# A minibinder against a helix and its flanking loops in an EAL domain protein

This site on an EAL domain-containing protein from Thermomonosporaceae posed a mixed chemical problem. A helix presented methionine, alanine, isoleucine and proline, while the surrounding loops were rich in glycine, serine and threonine. A binder had to cover nonpolar surface without leaving nearby polar groups cut off from water and short of hydrogen bonds.

Target sequence: MTITSERTTEAVKEARDLVSPETFSTLVSFMVTRHRVTGRYAERVIEQTLIYLKAVGDNPAIRIVPDVSVDPGWHCFIEHTREYAEFCERVAGRFIHHVPVMIEDIGSGAAMARTIPALHATGYPVELEFWSTGESCCPENPGV

Starting binder, 63 residues: MREYRIVVMPAGGRIYAFVFEPREGRGGSFYFLRFVFELPASEEERAFRLALRYFLDLIRRNQ

The two are predicted to dock like this:
């Protein structure tokens, strides 16, 4: 989708490196079993989840929102409460709460316009197909 | 007849262009992100032109 620039990349940072290999594998396996998706797809969802949470931690003064395609990875991580709490402390210095968000700028697109640059600023590879599925524009889903 | 949105804005020393498609929902229209482009800050005109091109392609496909 995005064809914005010829980026000659230096060493690519992988979002899975934000957690231990054991934690990453556990989340992926749980995702595969619970949502009946491929291992490859689960890996991508978990990586986008980690990027989102890192961006939340990096940007405490702004509200950014998950796409509905990323939300299942967040739920999987939260259910591993010890690992999730440790991750939140590391990236944000606080617990990152999954709260139903009924904010006025989700419907206008402003929340997502704010979210995408914050994701890019983490330096991890953002896969924009996970941030443009259309279901993020349905507020009832962020609280699931 | 549908009102699409193109948003071109600076962020983090770059220029972003967003193409939003309207969706009808509870309580009115809301906007679904279809395309986003990130370019050097000096390339605002090109960012807008890319967004417009993808918007036109999207319109054509929805006919």
């Amino acid at each position: 989708m995005t064809i914005t620039s010829e980026r000659t990349t230096e060493a690519v940072k992988e979002a899975r490196d934000l957690v231990s290999p054991e934690t990453f594998s556990t989340l992926v396996s749980f995702m595969v079993t619970r949502h009946r998706v491929t291992g490859r797809y689960a890996e991508r969802v978990i990586e986008q989840t980690l990027i989102y949470l890192k961006a939340v931690g990096d940007n405490p003064a702004i509200r950014i929102v998950p796409d509905v395609s990323v939300d299942p990875g967040w739920h999987c991580f939260i259910e591993h409460t010890r690992e999730y709490a440790e991750f939140c402390e590391r990236v944000a210095g606080r617990f990152i709460h999954h709260v139903p968000v009924m904010i006025e700028d989700i419907g206008s697109g402003a929340a997502m316009a704010r979210t995408i640059p914050a994701l890019h600023a983490t330096g991890y590879p953002v896969e924009l197909e996970f941030w443009s599925t259309g279901e993020s524009c349905c507020p009832e889903n962020p609280g699931v | 007849m549908r009102e699409y949105r193109i948003v071109v804005m600076p962020a983090g020393g770059r220029i972003y262009a967003f193409v939003f498609e309207p969706r009808e929902g509870r309580g009115g229209s809301f906007y679904f992100l279809r395309f986003v482009f990130e370019l050097p800050a000096s390339e605002e005109e090109r960012a807008f032109r890319l967004a417009l091109r993808y918007f036109l392609d999207l319109i054509r496909r929805n006919q």

All structures and binding outcomes here were computed, and none was measured. Each round was compared with the parent sequence, meaning the best design up to that point.

## The binder's sheet and the target helix

Round 1 introduced M9W/F30V, and predicted binding was reduced. Binder Met9, on the first strand, had grazed target Ala113, while binder Phe30, on the third, had rested against target Gly107 and Cys137. The variant could not be placed reliably, so crowding by tryptophan and poorer coverage by valine remained only possibilities.

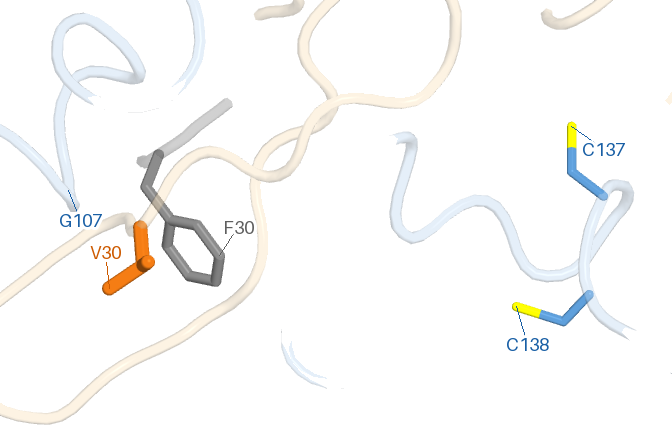
F30V is shown near target Gly107, Cys137 and Cys138, with the old side chain gray, the new one orange and target residues blue. Only one of the repeated predictions is pictured each time, with dashes for its possible hydrogen bonds; the text counts only contacts that most of the models share.

In round 2, F30R/L33Y/V36I reduced predicted binding. All three replacements lay on the third strand, where Leu33 had contacted target Met112, Ile116 and Ser132, and Val36 had met target Leu128. A larger, hydroxyl-bearing ring may have suited the mostly nonpolar surroundings of Leu33 poorly, but no dependable complex was available to check this.

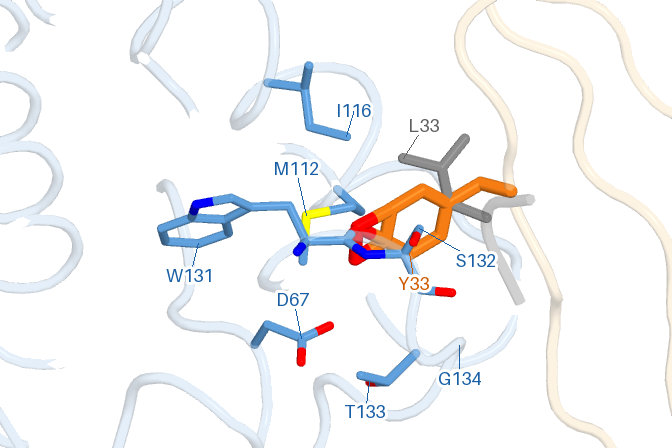
L33Y is shown among target residues including Met112, Ile116 and Ser132.

Round 3 paired F18V/F30R, with reduced predicted binding. From the second strand, binder Phe18 had covered Ala113, Ile116 and Pro117 on the target helix. Valine would span less of that patch, and arginine would put a charge where Phe30 had offered a flat nonpolar face. The variant's own contacts were uncertain.

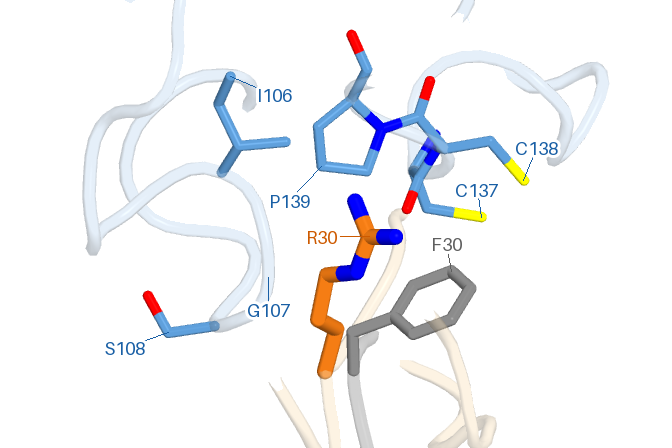
F30R is laid onto the parent's pose near target Ile106, Gly107 and Cys137.

With Y16I/E38D in round 4, predicted binding was reduced. Binder Tyr16, on the second strand, had lain against target Pro117 and His120 and hydrogen-bonded to the histidine, whereas third-strand Glu38 had only brushed target Ser5 and His120. An isoleucine side chain cannot form that bond, a plausible cost, although no trustworthy pose emerged.

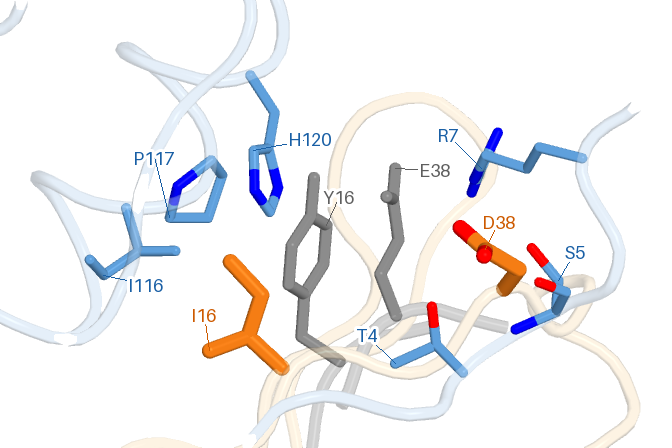
Y16I/E38D is laid onto the parent's pose near target Ser5, Pro117 and His120.

The F18L/R23D/E38Q variant of round 5 showed reduced predicted binding. Binder Arg23, on the second strand, had been in marginal contact with target Gly134 and Glu135, and binder Glu38 was similarly peripheral. Losing the Phe18 ring, or bringing aspartate near the target glutamate, could have mattered, but the binder's placement was unresolved.

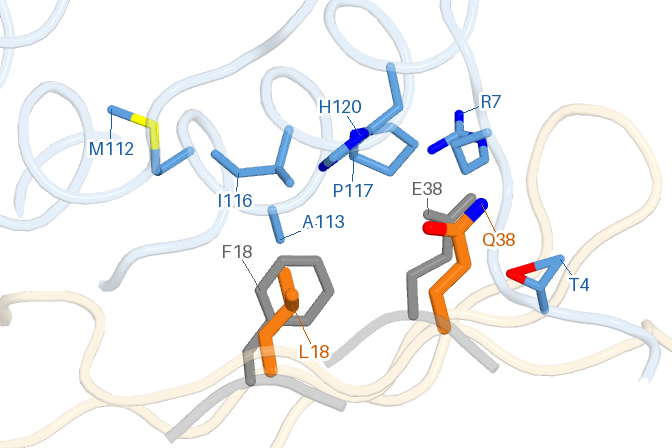
F18L/E38Q is shown with target Ala113, Ile116, Pro117 and His120.

Round 6 combined F20Y/Y31L/L33Y and reduced predicted binding. Binder Phe20, on the second strand, had covered target Gly109, and binder Tyr31 had leaned on target Ser108 while pairing backbones with Gly107. Rings can lie close against such small residues, and these replacements may have disturbed that fit. The new arrangement was too uncertain to interpret.

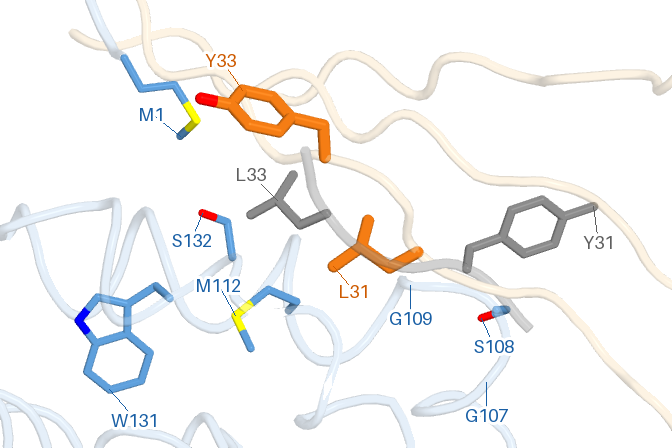
Y31L/L33Y is laid onto the parent's pose near target Gly107, Ser108, Met112 and Ser132.

In round 7, F18Y/L33Y/E38D greatly reduced predicted binding. Binder Phe18 and Leu33 had both contacted target Ile116, so the tyrosines would bring hydroxyls toward the same nonpolar patch. Burying unpartnered hydroxyls is costly, a possible explanation that lacked a reliable structure to support it. The starting design remained the parent sequence.

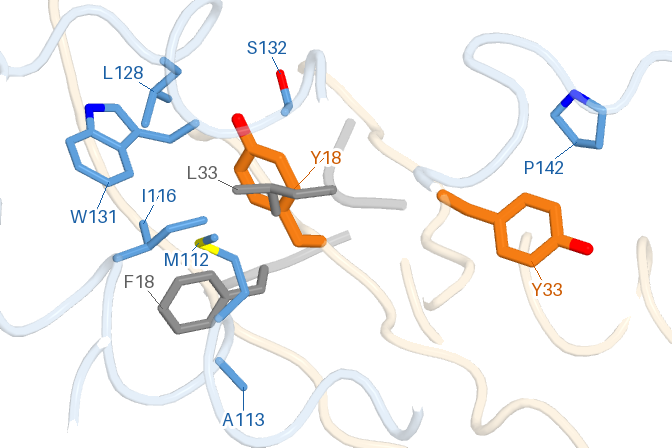
F18Y/L33Y is shown with target Met112, Ala113, Ile116 and Ser132.

## The binder's loops and neighbouring strands

Round 8 introduced G12N/G25R/F32Y, and predicted binding was greatly improved. Neither binder loop glycine had made a lasting contact. Asn12 now touched target Pro117 and hydrogen-bonded to its backbone, while Arg25 found no consistent partner. On the third strand, Tyr32 kept the phenylalanine's contact with target Gly134 and also reached Glu135. The binder shifted, bringing its Phe30 against target Met102. Polar groups probably suited these margins of the site, although no replacement was tested alone. This variant became the parent sequence.

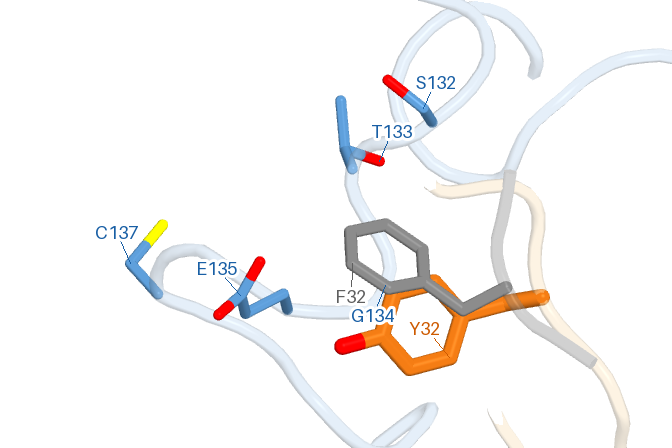
F32Y is shown beside target Ser132, Thr133, Gly134 and Glu135.

With F30R/Y31D/E43D in round 9, predicted binding was sharply reduced. Binder Phe30 and Tyr31 had engaged target Met102, Gly107 and Ser108, but the variant sat differently. Its Arg30 lay against target Arg44 and Glu127, close to the like charges of Arg40 and Arg44, and its Asp31 paired backbones with target Leu128. Binder loop position 43 stayed out of steady contact. Losing the adjacent rings may have undermined the earlier placement.

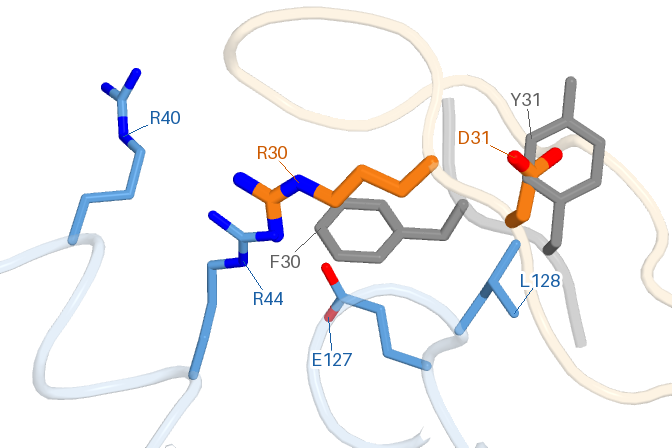
F30R/Y31D is shown near target Arg40, Arg44, Glu127 and Leu128, with the old binder laid onto the new pose.

Round 10, R5L/R25N, greatly reduced predicted binding. Binder Arg5, on the first strand, had hydrogen-bonded to the backbone of target Ser108. Leucine has no side-chain donor and, in an altered pose, merely grazed target Leu128. Binder position 25 had no stable contact before or after, making the lost Arg5 bond the likelier cause.

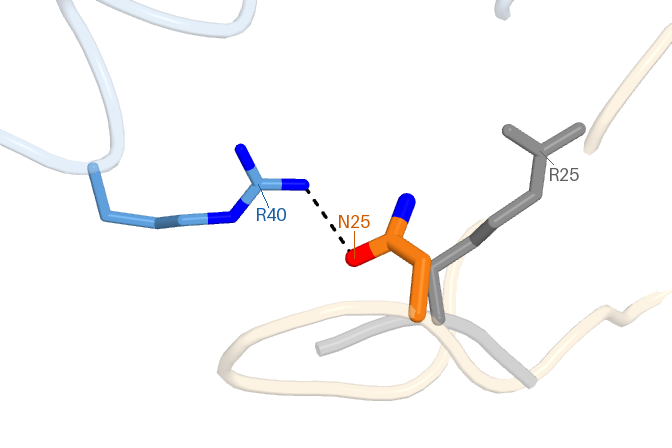
R25N is shown near target Arg40, with the old binder laid onto the new pose.

For F18Y/Y31D in round 11, predicted binding was much reduced. The replacements added a hydroxyl to the binder ring facing the target helix and exchanged the ring beside target Ser108 for a short carboxylate. Both groups may have been costly to remove from water, though no clear binding mode emerged.

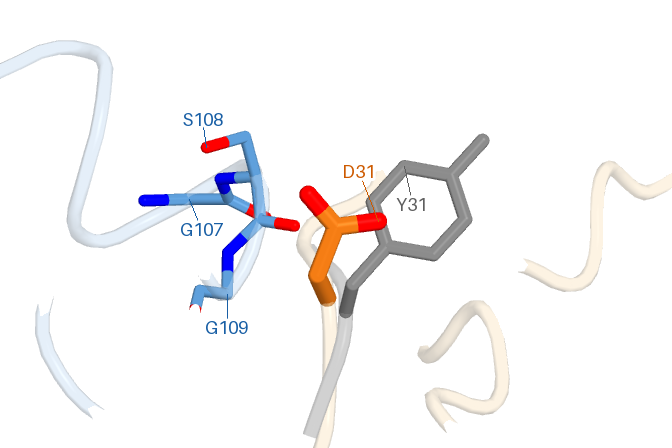
Y31D is laid onto the parent's pose beside target Gly107, Ser108 and Gly109.

Round 12 tested F20L/R23N/Y31Q, which strongly reduced predicted binding. Binder Arg23 had no persistent contact in this parent, whereas Phe20 and Tyr31 had lined the target loop from Gly107 to Gly109. Loss of their flat surfaces seemed the likelier cause, but the variant's position was uncertain.

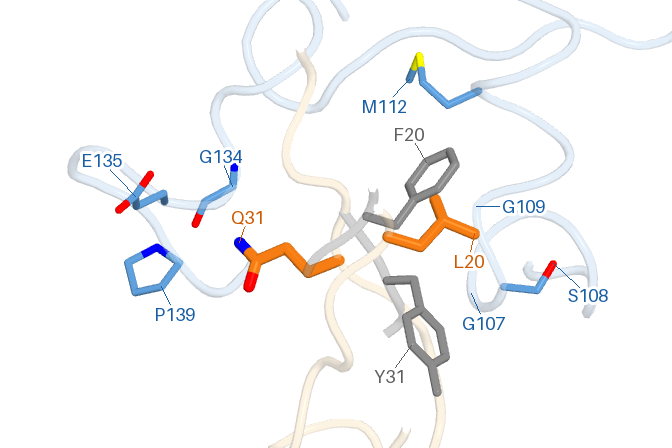
F20L/Y31Q is laid onto the parent's pose near target Gly107, Ser108 and Gly109.

In round 13, F18W/R25F left predicted binding greatly reduced. Binder Arg25 had lacked a regular partner, while Phe18 had fitted against target Ala113, Ile116 and Pro117. Tryptophan may have been too bulky there, although without a credible complex an effect of the loop replacement could not be excluded.

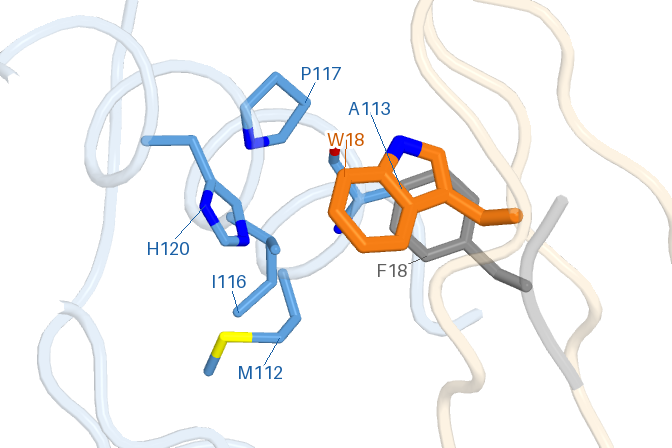
F18W is shown with target Ala113, Ile116, Pro117 and His120.

Round 14 brought M9F/R25M/L33Y and a large reduction in predicted binding. Binder Met9 had rested on target Ala113, and binder Leu33 on target Met112, Ile116 and Ser132. Rigid rings might have crowded both sites, but the new contacts could not be established. Every variant carrying L33Y had fared worse, always alongside other replacements.

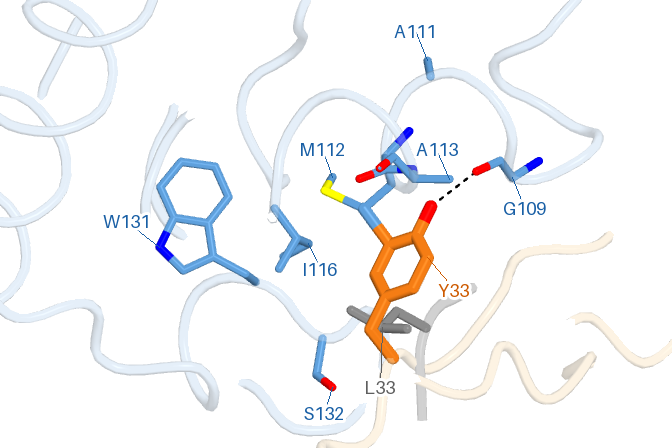
L33Y is shown near target Met112, Ala113, Ile116 and Ser132.

## Around target His120 and across the sheet

With F35Q/E38R in round 15, predicted binding improved. On the binder's third strand, Phe35 had lost its initial contact with target Met1, and Gln35 lightly touched target Leu128. Arg38 lay against target His120, which glutamate had only skimmed, and binder Val36 gained contact with target Ile116. Either arginine's longer reach or removal of an idle hydrophobic ring could have helped. Both replacements entered the parent sequence.

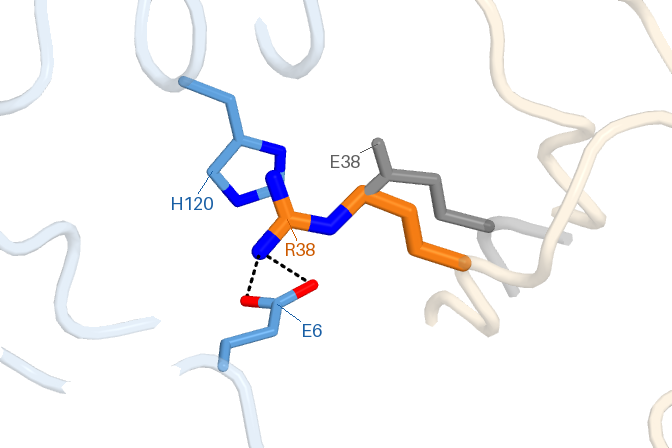
E38R is shown with target Glu6 and His120.

Round 16 paired R14Q/F20I, and predicted binding was greatly reduced. On the binder's second strand, Arg14 had made no sustained contact, but Phe20 had spanned target Gly109 and Ala113. Branched isoleucine probably could not reproduce the ring's flat fit, though no convincing pose was obtained.

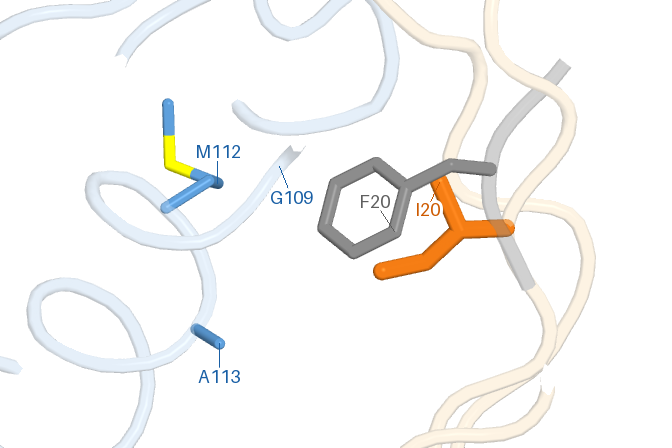
F20I is shown beside target Gly109, Met112 and Ala113.

In round 17, P10Y/F30R/R38N reduced predicted binding. Binder Phe30 had covered target Ile106 and Gly107, whereas Arg30 scarcely reached the glycine. The shorter Asn38 kept only a glancing contact with target His120, and first-strand position 10 remained unengaged. A new hydrogen bond from binder Arg23 to the backbone of target Thr133 apparently did not offset the thinner packing.

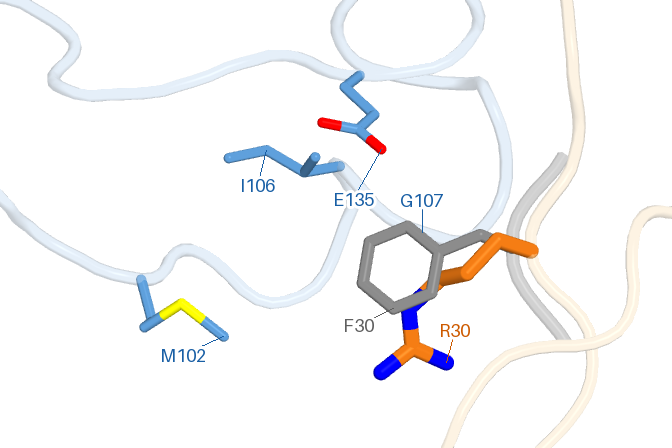
F30R is shown with target Met102, Ile106, Gly107 and Glu135.

Round 18 introduced R38E/F55A and improved predicted binding. The restored binder Glu38 lay against target His120, as arginine had, but also paired backbones with target Thr4 and Glu6 and hydrogen-bonded to Ser5. Position 55, in the binder's helix, had no steady contact in either form. Binder Tyr32 gained contact with target Ser132, and binder Arg14 met target Arg7 despite their like charges. Packing was lost between binder Asn12 and target Pro117, and between binder Leu33 and target Met112.

Earlier parents had carried Glu38 without these bonds, so glutamate alone did not explain them. F55A may have helped indirectly to align the third strand with the target's N-terminal segment. This variant became the parent sequence.

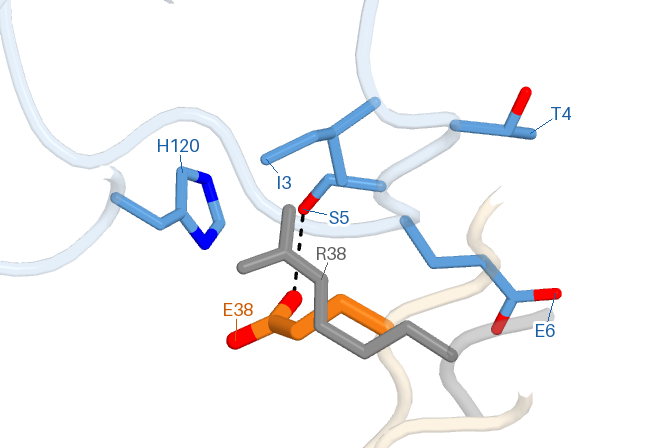
R38E is shown with target Thr4, Ser5, Glu6 and His120.

For R14Y/F18M in round 19, predicted binding was reduced. Binder Tyr14 kept the contact with target Arg7 without the like charge, but Met18 reached only target Ala113 and Ile116, missing Pro117. Target His120 lost its hydrogen bond to binder Tyr16 and its packing with Glu38, and binder Tyr32 left target Ser132. These losses seemingly outweighed new contacts from binder Val7 to target Ala113 and from binder Phe20 to target Met112 and Ala113.

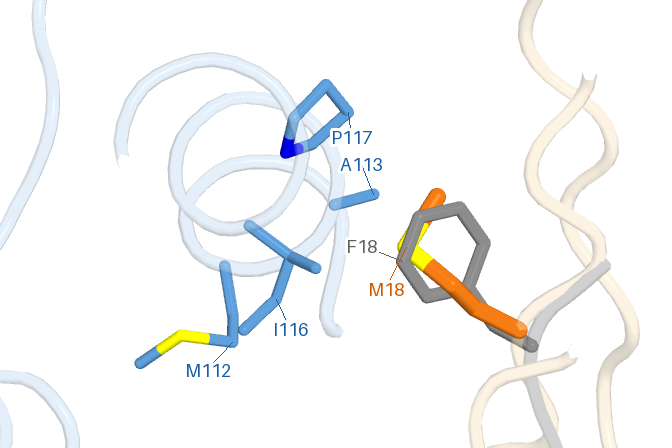
F18M is shown with target Met112, Ala113, Ile116 and Pro117.

## The interface as a whole

The best design was the round 18 variant, with predicted binding greatly improved over the start. It differed from the starting sequence by G12N/G25R/F32Y/F35Q/F55A.

Final binder: MREYRIVVMPANGRIYAFVFEPRERRGGSFYYLRQVFELPASEEERAFRLALRYALDLIRRNQ

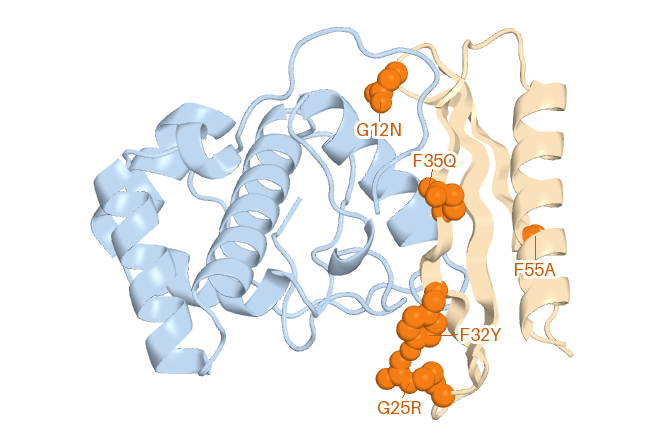
The whole final complex is shown with the target pale blue, the binder pale orange and side chains that differ from the start as orange spheres.

The predictions favored a nonpolar centre against the target helix: binder Phe18 across Ala113, Ile116 and Pro117, with aliphatic Leu33 and Val36 also meeting that isoleucine, and Tyr16 offering a ring and a hydrogen bond to target His120. Along the target loop from Ile106 to Gly109, they favored aromatic binder residues at 20, 30 and 31, with binder Arg5 donating a hydrogen bond to the backbone.

At the margins, the favored design used polar contacts. Binder Asn12 and Tyr32 bonded to the backbones of target Pro117 and Thr133, respectively, and binder Arg25 and Arg46 formed salt bridges with target Glu135 and Glu6. The third strand paired backbones with target Gly107, Ser132, Thr4 and Glu6. Both glutamate and arginine appeared at binder position 38 in improved variants, suggesting no fixed charge preference there.

The predictions disfavored variants that resized Phe18 or gave it a hydroxyl, put tyrosine at binder position 33, removed the rings at 20, 30 or 31, or gave up the hydrogen-bonding side chains at 5 and 16. Because replacements always came in groups, these preferences were inferences, best supported where the pattern recurred, as at binder positions 18, 30, 31 and 33.